# A nanobody against the helices and loops of a DUF4325 protein

## The target surface

The nanobody covers a patch of helix and loop on a DUF4325 domain-containing protein from Burkholderiales, where leucine, valine and proline side chains lie among charged ones.

Target sequence: MVNIHIKDLVPSASSYADGEVIFKLISEKVAAGEDVVVSFKEIPATPSAFINSAFVRLLEVTSIQNIQQHLKIVDSTKFINDLIKSRLLFASTRH

Starting nanobody: QVQLQESGGGLVQPGGSLRLSCAASGTMSSIPLLGWYRQAPGKERELVASIVRDSTTTLAESVEGRFTISRDNVKNTLYLQMNSLKPEDTAMYYCRDPVRGSWGQGTQVTVSS

Predicted structure:
């Protein structure tokens, strides 16, 4: 199990490039079925560009079921949780 | 655990350049993400730049276009190239593995005329 704090890894959770750092750190672990906990502590808001590159992009390398089972988002606002869920669901229905 | 040691700080005029180094005691390629952090007097430590693997980087908006992070896994060294330095960049600079690493002593960068 891996615990990461986004605030420690990227200067802000605001861009596609910020999300790519998170994606590249977690993608192999989630795809291999390792549990990853990602904390949004001290991040009150984030745009869809970050969510798309960090989390939705995981669908390029693994299934929605594997993501739901092994990726845990914590310390996030309801708005961030809903954004992540809606973007993942929308992207998964295209395939 | 790989230990990281900062160096290369100093006194520089505004507009000048410095290159910080972060030497690893072991195999740096075993650390997927490395970051440079800084702490100015009276402020919290902040992330300045990070690099995942050898290629994907992100920079704080305040240093975008002026700083470059890179790493050389053969030499086991992480770099921060700092150009167009401003007094606001004055801080103690640290390199760190944010997942497993502890804080080191840092290297002081002072930008003043």
């Amino acid at each position: 199990m891996v615990n990461i704090h986004i605030k420690d890894l990227v200067p802000s959770a605001s861009s596609y490039a910020d999300g790519e750092v998170i994606f590249k750190l977690i993608s192999e672990k989630v795809a291999a079925g390792e549990d990853v906990v990602v904390s949004f502590k001290e991040i009150p808001a984030t745009p869809s560009a970050f969510i798309n590159s960090a989390f939705v992009r995981l669908l390029e390398v693994t299934s929605i079921q594997n993501i739901q089972q092994h990726l845990k988002i914590v310390d996030s606002t309801k708005f961030i949780n809903d954004l992540i869920k809606s973007r993942l669901l929308f992207a998964s229905t295209r395939h | 655990q790989v230990q990281l040691q900062e160096s290369g700080g100093g006194l520089v005029q505004p507009g000048g350049s410095l290159r910080l180094s972060c030497a690893a005691s072991g195999t740096m390629s075993s650390i997927p993400l490395l970051g440079w952090y800084r702490q100015a007097p009276g402020k919290e430590r902040e992330l300045v730049a990070s690099i995942v693997r050898d290629s994907t980087t992100t920079l704080a908006e305040s240093v975008e276009g002026r700083f470059t992070i890179s790493r050389d896994n053969v030499k086991n060294t992480l770099y921060l190239q700092m150009n167009s330095l401003k007094p606001e960049d004055t801080a103690m600079y640290y390199c760190r593995d944010p997942v497993r690493g502890s804080w080191g002593q840092g290297t002081q960068v002072t930008v003043s005329s």

All structures and effects on binding here come from computation, not experiment. Numbering runs sequentially along each chain, without an antibody scheme. Each mutant is made from, and compared with, the parent sequence, meaning the best design so far. Residues belong to the binder unless marked as the target's.

## CDR2 and its flanking loops

Thr56 lies against target Glu20, Val21 and Lys24, hydrogen-bonding to the lysine. Thr58 meets target Val10, Pro11 and Val21 and hydrogen-bonds to target Asp18, while Leu59 grazes target Pro11. Does Thr56Asp + Thr58Pro + Leu59Pro bind more tightly than the parent sequence?

Result: No; predicted binding is far weaker, with no reliable pose. Consecutive prolines may distort the strand, and Asp56 may repel target Glu20.

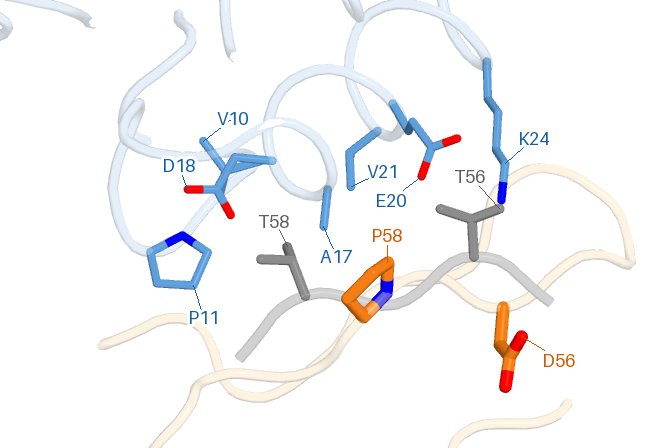
Thr58Pro and Thr56Asp near target Asp18, Glu20 and Lys24, with old side chains gray, new ones orange and target residues blue. Dashes in these pictures mark polar contacts in a single prediction; a bond that most other predictions lack is treated as absent in the text.

Pro32 rests on target Leu25, and Pro98 of CDR3 on target Asp8 and Leu9. Does Pro32Glu + Thr56Val + Leu59Tyr + Pro98Ile disrupt association with the target?

Result: Yes, modelled association is severely disrupted. No pose emerges to show why, though losing the Thr56 hydroxyl or the rigidity of Pro98 could contribute.

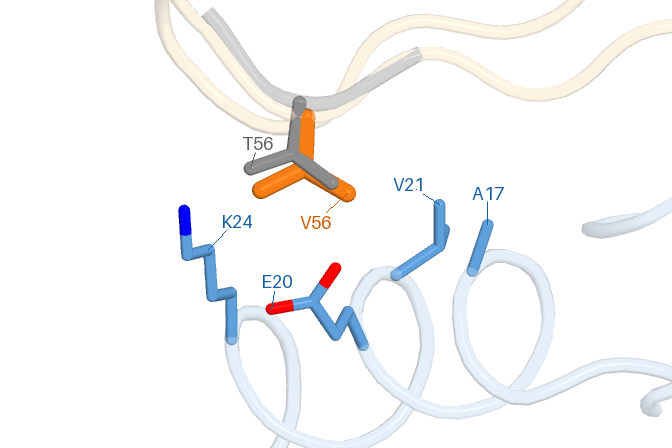
Thr56Val overlaid on the parent's pose, near target Glu20 and Lys24.

Arg53 forms a salt bridge with target Glu28. Weaker or stronger: the binder with Arg53Asn + Thr56Tyr + Thr58Leu?

Result: Much weaker, by prediction, and its placement is uncertain. It gives up a charge and enlarges two contact residues, any of which might spoil the fit.

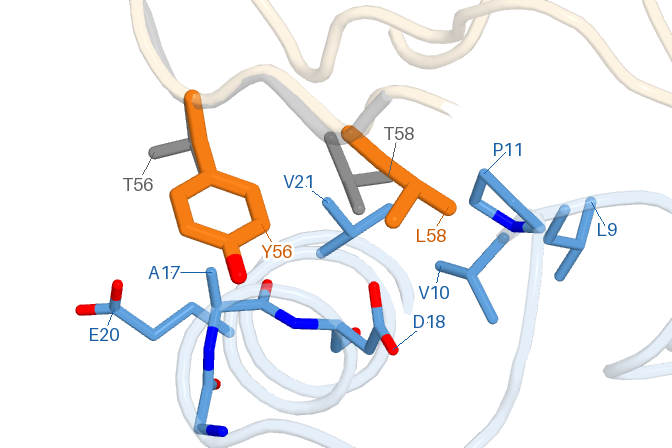
Thr58Leu and Thr56Tyr overlaid near target Asp18, Glu20 and Val21.

Leu33 touches target Leu9 and Leu25, and Ser50 hydrogen-bonds to the backbone of target Leu9. Would Leu33Glu + Ser50Leu + Thr56Asp + Thr58Ile outcompete the parent sequence?

Result: No, it is expected to lose, and it has no dependable pose. Charge beside the target's leucines and the loss of hydrogen-bonding hydroxyls are both plausible costs.

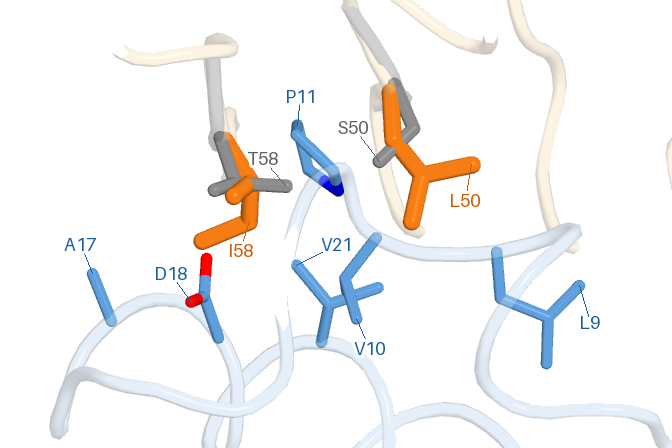
Thr58Ile and Ser50Leu overlaid near target Leu9 and Asp18.

Val52 sits against target Val21 and Lys24. Should we expect Leu33Ile + Val52Phe + Thr58Tyr to leave binding intact, or change it?

Result: Change it, much for the worse in the prediction. The contacts are unresolved, but the aromatic rings may crowd target Val21.

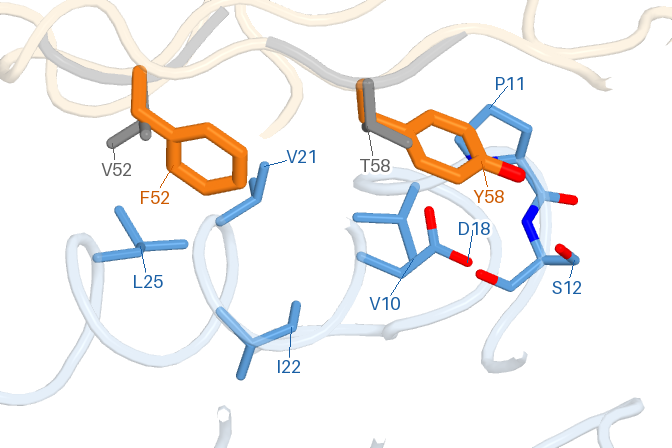
Thr58Tyr and Val52Phe overlaid near target Pro11, Val21 and Leu25.

Pro32 still touches target Leu25, and Val52 and Thr58 share target Val21. Does Pro32Glu + Val52Thr + Thr58Ser + Leu59Tyr bind more tightly than the parent sequence?

Result: Yes, it is predicted to bind more tightly, and it becomes the parent sequence. Glu32 keeps the leucine contact and adds a salt bridge to target Lys29. Thr52 and Tyr59 touch what their predecessors did, while Ser58 retains the bond to target Asp18 but loses threonine's packing. The salt bridge may contribute, although no substitution is isolated here.

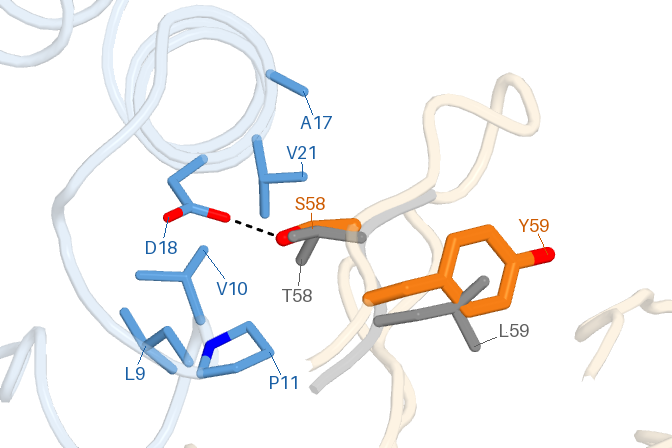
Thr58Ser and Leu59Tyr near target Pro11 and Asp18.

## Around target Asp18 and Lys24

Thr57 brushes target Ala17 and Val21, Ser58 bonds to target Asp18, and Tyr59 skims target Pro11. Does Thr57Asn + Ser58Asp + Tyr59Ile disrupt association?

Result: Yes, computed association suffers badly, leaving no clear pose. A likely factor is Asp58, which replaces a hydrogen-bond donor with a negative charge facing target Asp18.

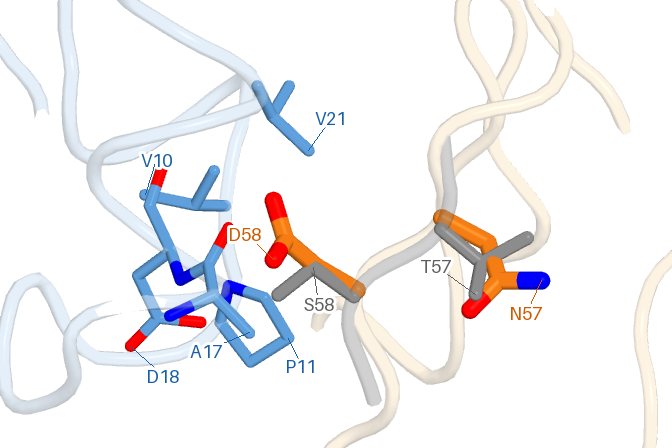
Ser58Asp and Thr57Asn overlaid near target Ala17 and Asp18.

In this parent sequence, Asp54 forms a salt bridge with target Lys24, and Thr56 leans on target Glu20. Weaker or stronger: the binder with Asp54Ile + Thr56Tyr + Ser58Ala?

Result: Far weaker in the model, with no settled placement. Isoleucine cannot pair with the lysine and alanine's side chain cannot bond to target Asp18, so both polar links are presumably lost.

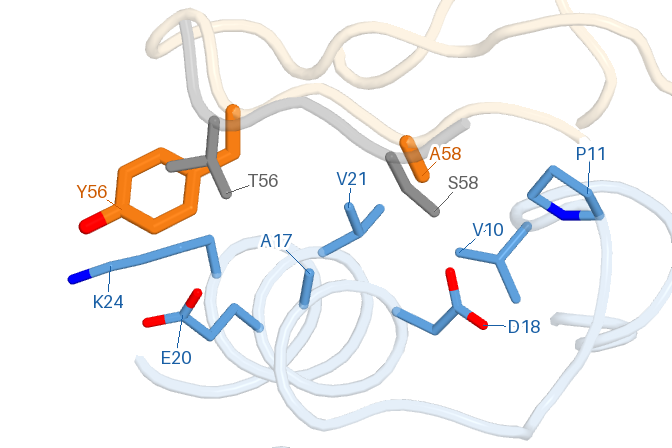
Ser58Ala and Thr56Tyr near target Asp18, Glu20 and Lys24.

Glu32 reaches target Leu25 and Lys29, while Thr52 contacts target Val21 and Lys24. Would Glu32Ala + Thr52His + Ser58Asp + Tyr59Leu outcompete the parent sequence?

Result: No, it is predicted to lose by a wide margin. Without a trustworthy pose, the suspects include the missing Glu32 charge, histidine's bulk and, again, an acid opposite target Asp18.

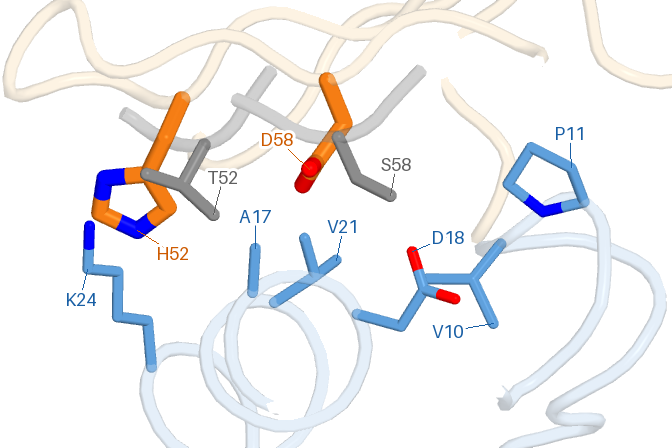
Ser58Asp and Thr52His near target Asp18, Val21 and Lys24.

Leu33 now meets target Leu9 and Val21, and Pro98 covers target Asp8 and Leu9. Should we expect Leu33Tyr + Thr52Val + Ser58Arg + Pro98Leu to preserve binding, or change it?

Result: Change it, with a steep predicted loss and no definite pose. Val52 already fits in the starting design, so the larger side chains at 33, 58 and 98 are likelier causes.

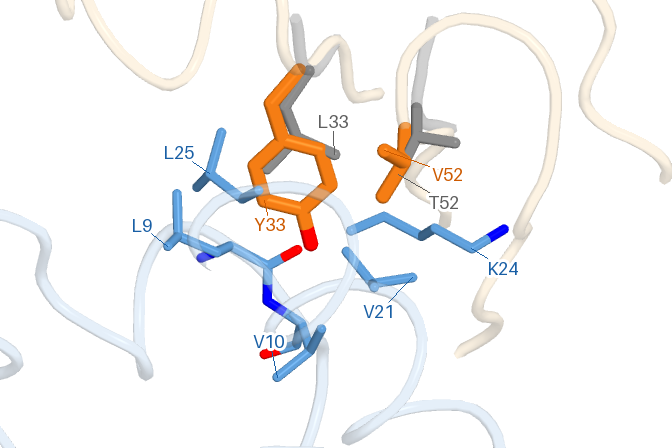
Leu33Tyr and Thr52Val overlaid near target Leu9, Val21 and Leu25.

Asp54 pairs with target Lys24. Does Asp54Asn alone bind more tightly than the parent sequence?

Result: No; modelled binding is much weaker, and the binder cannot be placed reliably. Asparagine is nearly the same shape but neutral, which suggests that the charge matters.

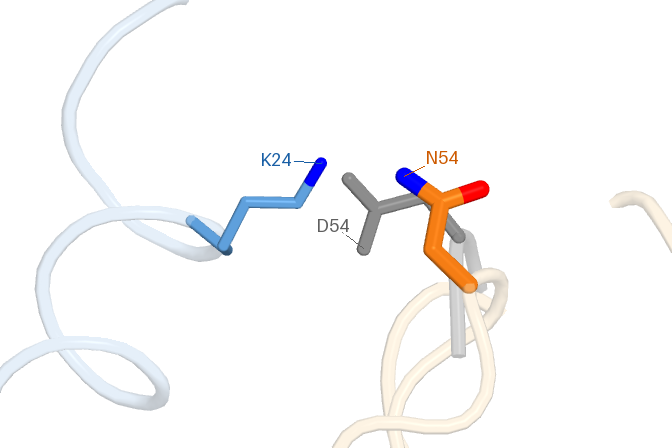
Asp54Asn beside target Lys24.

Thr52 contacts target Val21 and Lys24, Thr57 lightly touches target Ala17 and Val21, and Ser58 bonds to target Asp18. Does Thr52Val + Thr57Ala + Ser58Thr disrupt association?

Result: No, predicted association improves, and this mutant becomes the parent sequence. Thr58 nestles among target Val10, Pro11, Ala17, Asp18 and Val21, hydrogen-bonding to both the side chain and backbone of that aspartate. Contacts at 52 and 57 are unchanged, and Leu33 leaves target Val21. Threonine's methyl group probably fills space that serine leaves empty, though the other substitutions may help.

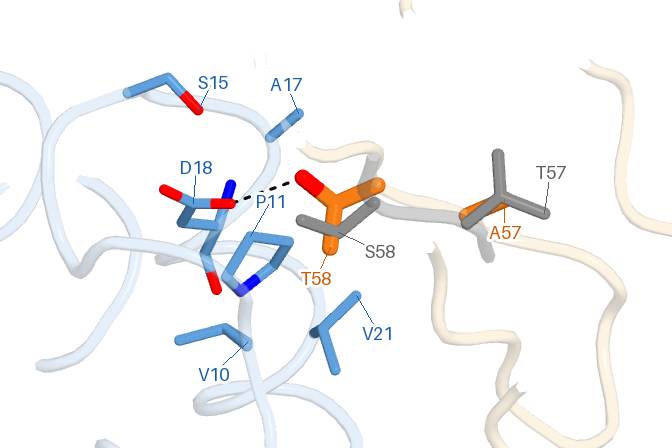
Ser58Thr and Thr57Ala near target Val10, Ala17, Asp18 and Val21.

## Binder position 58

Thr58 now combines that packing with its bonds to target Asp18. Weaker or stronger: the binder with Thr58Met?

Result: Far weaker, as computed. Met58 still touches target Val10, Pro11 and Val21 but makes no hydrogen bonds. Glu32 loses its salt bridge, and target Lys24 loses its Val52 contact and Thr56 bond. New contacts from Tyr37 and Arg96 to target Asp8, and from Val99 to target Ile4, do not compensate. The longer side chain seems to shift the whole binder.

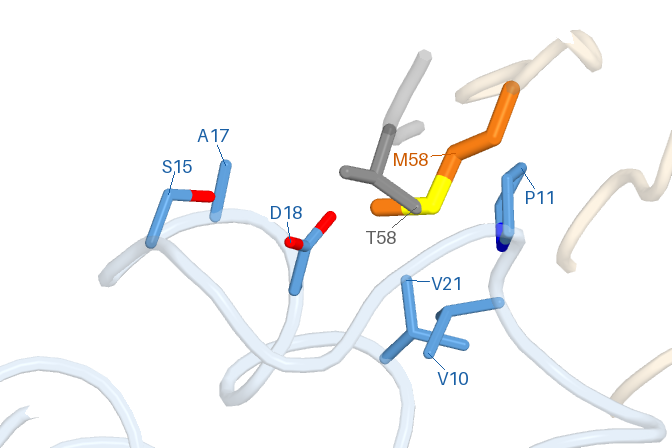
Thr58Met among target Val10, Pro11, Asp18 and Val21.

Would Thr58Ala, which shortens the same side chain beside target Asp18, outcompete the parent sequence?

Result: No, it is expected to lose, though by less than the methionine mutant. Ala58 only grazes its neighbours on the target, and Ala60 loses its contact with target Pro11. Underfilling this site appears less costly than overfilling it.

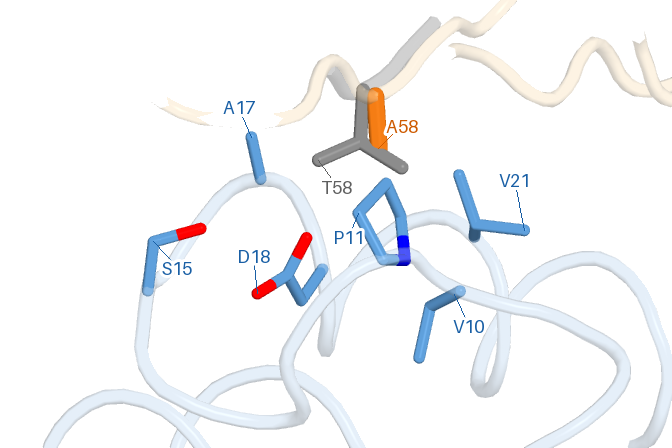
Thr58Ala near target Pro11, Ala17, Asp18 and Val21.

## The surrounding CDR1 and CDR2 contacts

Glu32 makes a salt bridge with target Lys29. Should we expect Glu32Tyr to leave binding intact, or change it?

Result: Change it, greatly for the worse in the model. Tyr32 lies on target Lys24 and Leu25 and bonds to that lysine's backbone. Thr56 gains packing against the same lysine, but the salt bridge is gone and Leu33 loses target Leu25. The new contacts apparently cannot replace the old.

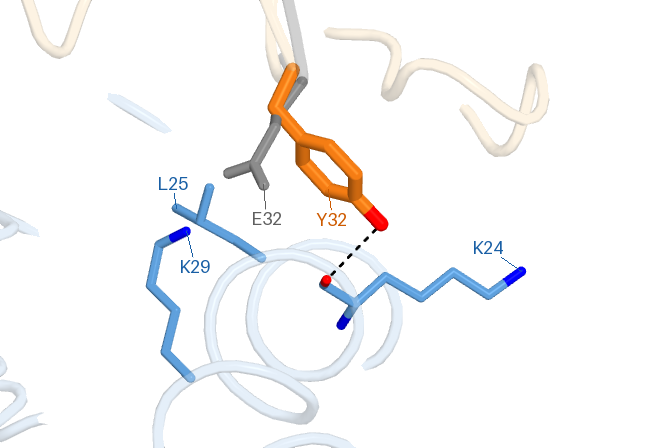
Glu32Tyr near target Lys24, Leu25 and Lys29.

Ser50 hydrogen-bonds to the backbone of target Leu9. Does Ser50Asp bind more tightly than the parent sequence?

Result: No; predicted binding falls sharply, and no convincing pose remains. Serine probably donates its hydrogen to a backbone carbonyl, which a charged aspartate cannot do, and burying that charge would add a further cost.

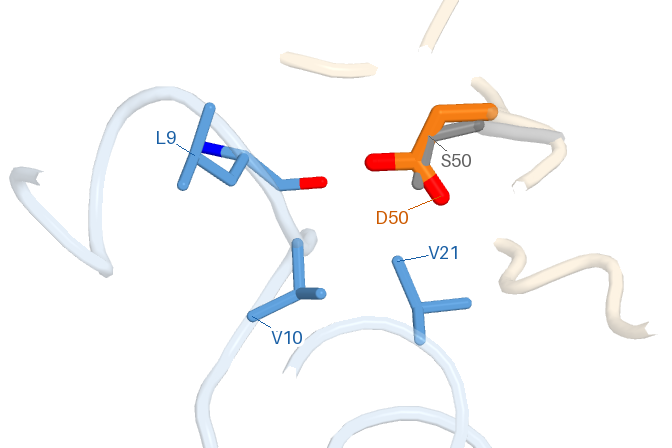
Ser50Asp overlaid near target Leu9, Val10 and Val21.

Asp54 remains paired with target Lys24. Does Asp54Tyr disrupt association?

Result: Yes, computed association is strongly disrupted. Tyr54 finds no lasting contact, and Thr58 loses its bond to the backbone of target Asp18. As with asparagine, the missing negative charge is the simplest explanation.

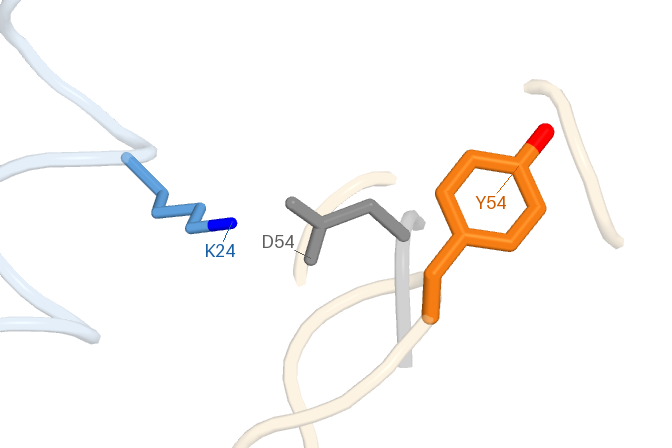
Asp54Tyr beside target Lys24.

Tyr59 makes only glancing contact with target Pro11. Weaker or stronger: the binder with Tyr59Val?

Result: Stronger, by prediction, and Val59 joins the parent sequence. It too only brushes the proline, while Thr56 trades its hydrogen bond to target Lys24 for packing. These contacts do not explain the gain.

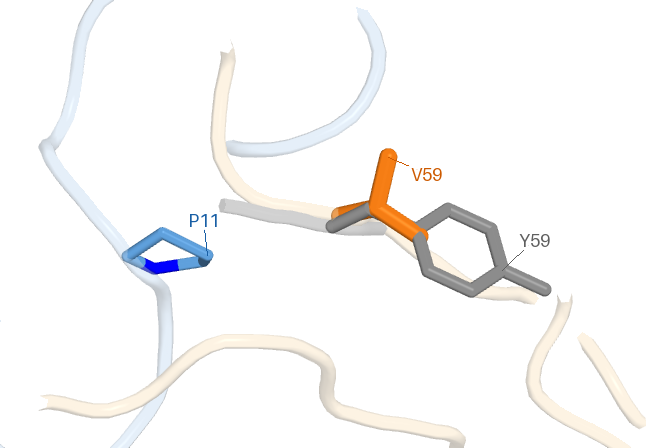
Tyr59Val beside target Pro11.

Ser50, Asp54 and Thr58 make polar links to target Leu9, Lys24 and Asp18 respectively, and Ala57 skims target Ala17 and Val21. Would Ser50Tyr + Asp54Gln + Ala57Leu + Thr58Ile outcompete the parent sequence?

Result: No, it is predicted to lose heavily, with its pose undetermined. Every substitution adds bulk, and those polar links probably break, but the individual costs cannot be separated.

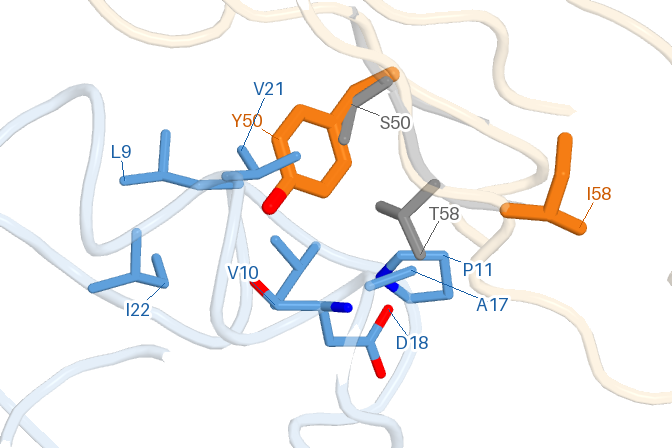
Thr58Ile and Ser50Tyr overlaid near target Leu9, Asp18 and Val21.

## The whole interface

The best design is the Tyr59Val mutant, which differs from the start by Pro32Glu + Thr57Ala + Leu59Val. It is predicted to bind far better than the start, through a confidently modelled interface.

Final sequence: QVQLQESGGGLVQPGGSLRLSCAASGTMSSIELLGWYRQAPGKERELVASIVRDSTATVAESVEGRFTISRDNVKNTLYLQMNSLKPEDTAMYYCRDPVRGSWGQGTQVTVSS

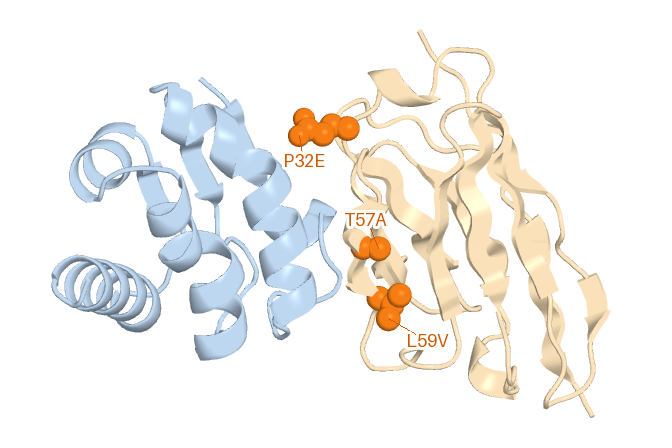
The final complex, with the target pale blue, the binder pale orange and side chains that differ from the start as orange spheres.

## What this target wants from a binder

The predictions favor small hydroxyl side chains at two sites: Ser50 against the backbone of target Leu9, and Thr58 against target Asp18. Serine at 58 keeps a hydrogen bond, but threonine adds packing. They also favor acids opposite the target's lysines, with Glu32 facing target Lys29 and Asp54 facing target Lys24.

Leu33, Leu47, Val52, Thr56, Ala60 and Pro98 cover the nonpolar surface formed by target Leu9, Val10, Pro11, Val21 and Leu25, and Tyr37 bonds to the backbone of target Asp8. None of these binder positions is tested alone. At 59, valine is preferred to tyrosine despite scant contact.

The predictions argue against neutralizing Asp54, putting tyrosine at 32, or placing acids or bulky side chains at 50 and 58. Here, a larger side chain's new contacts are not expected to repay a lost salt bridge or a well-fitted hydroxyl.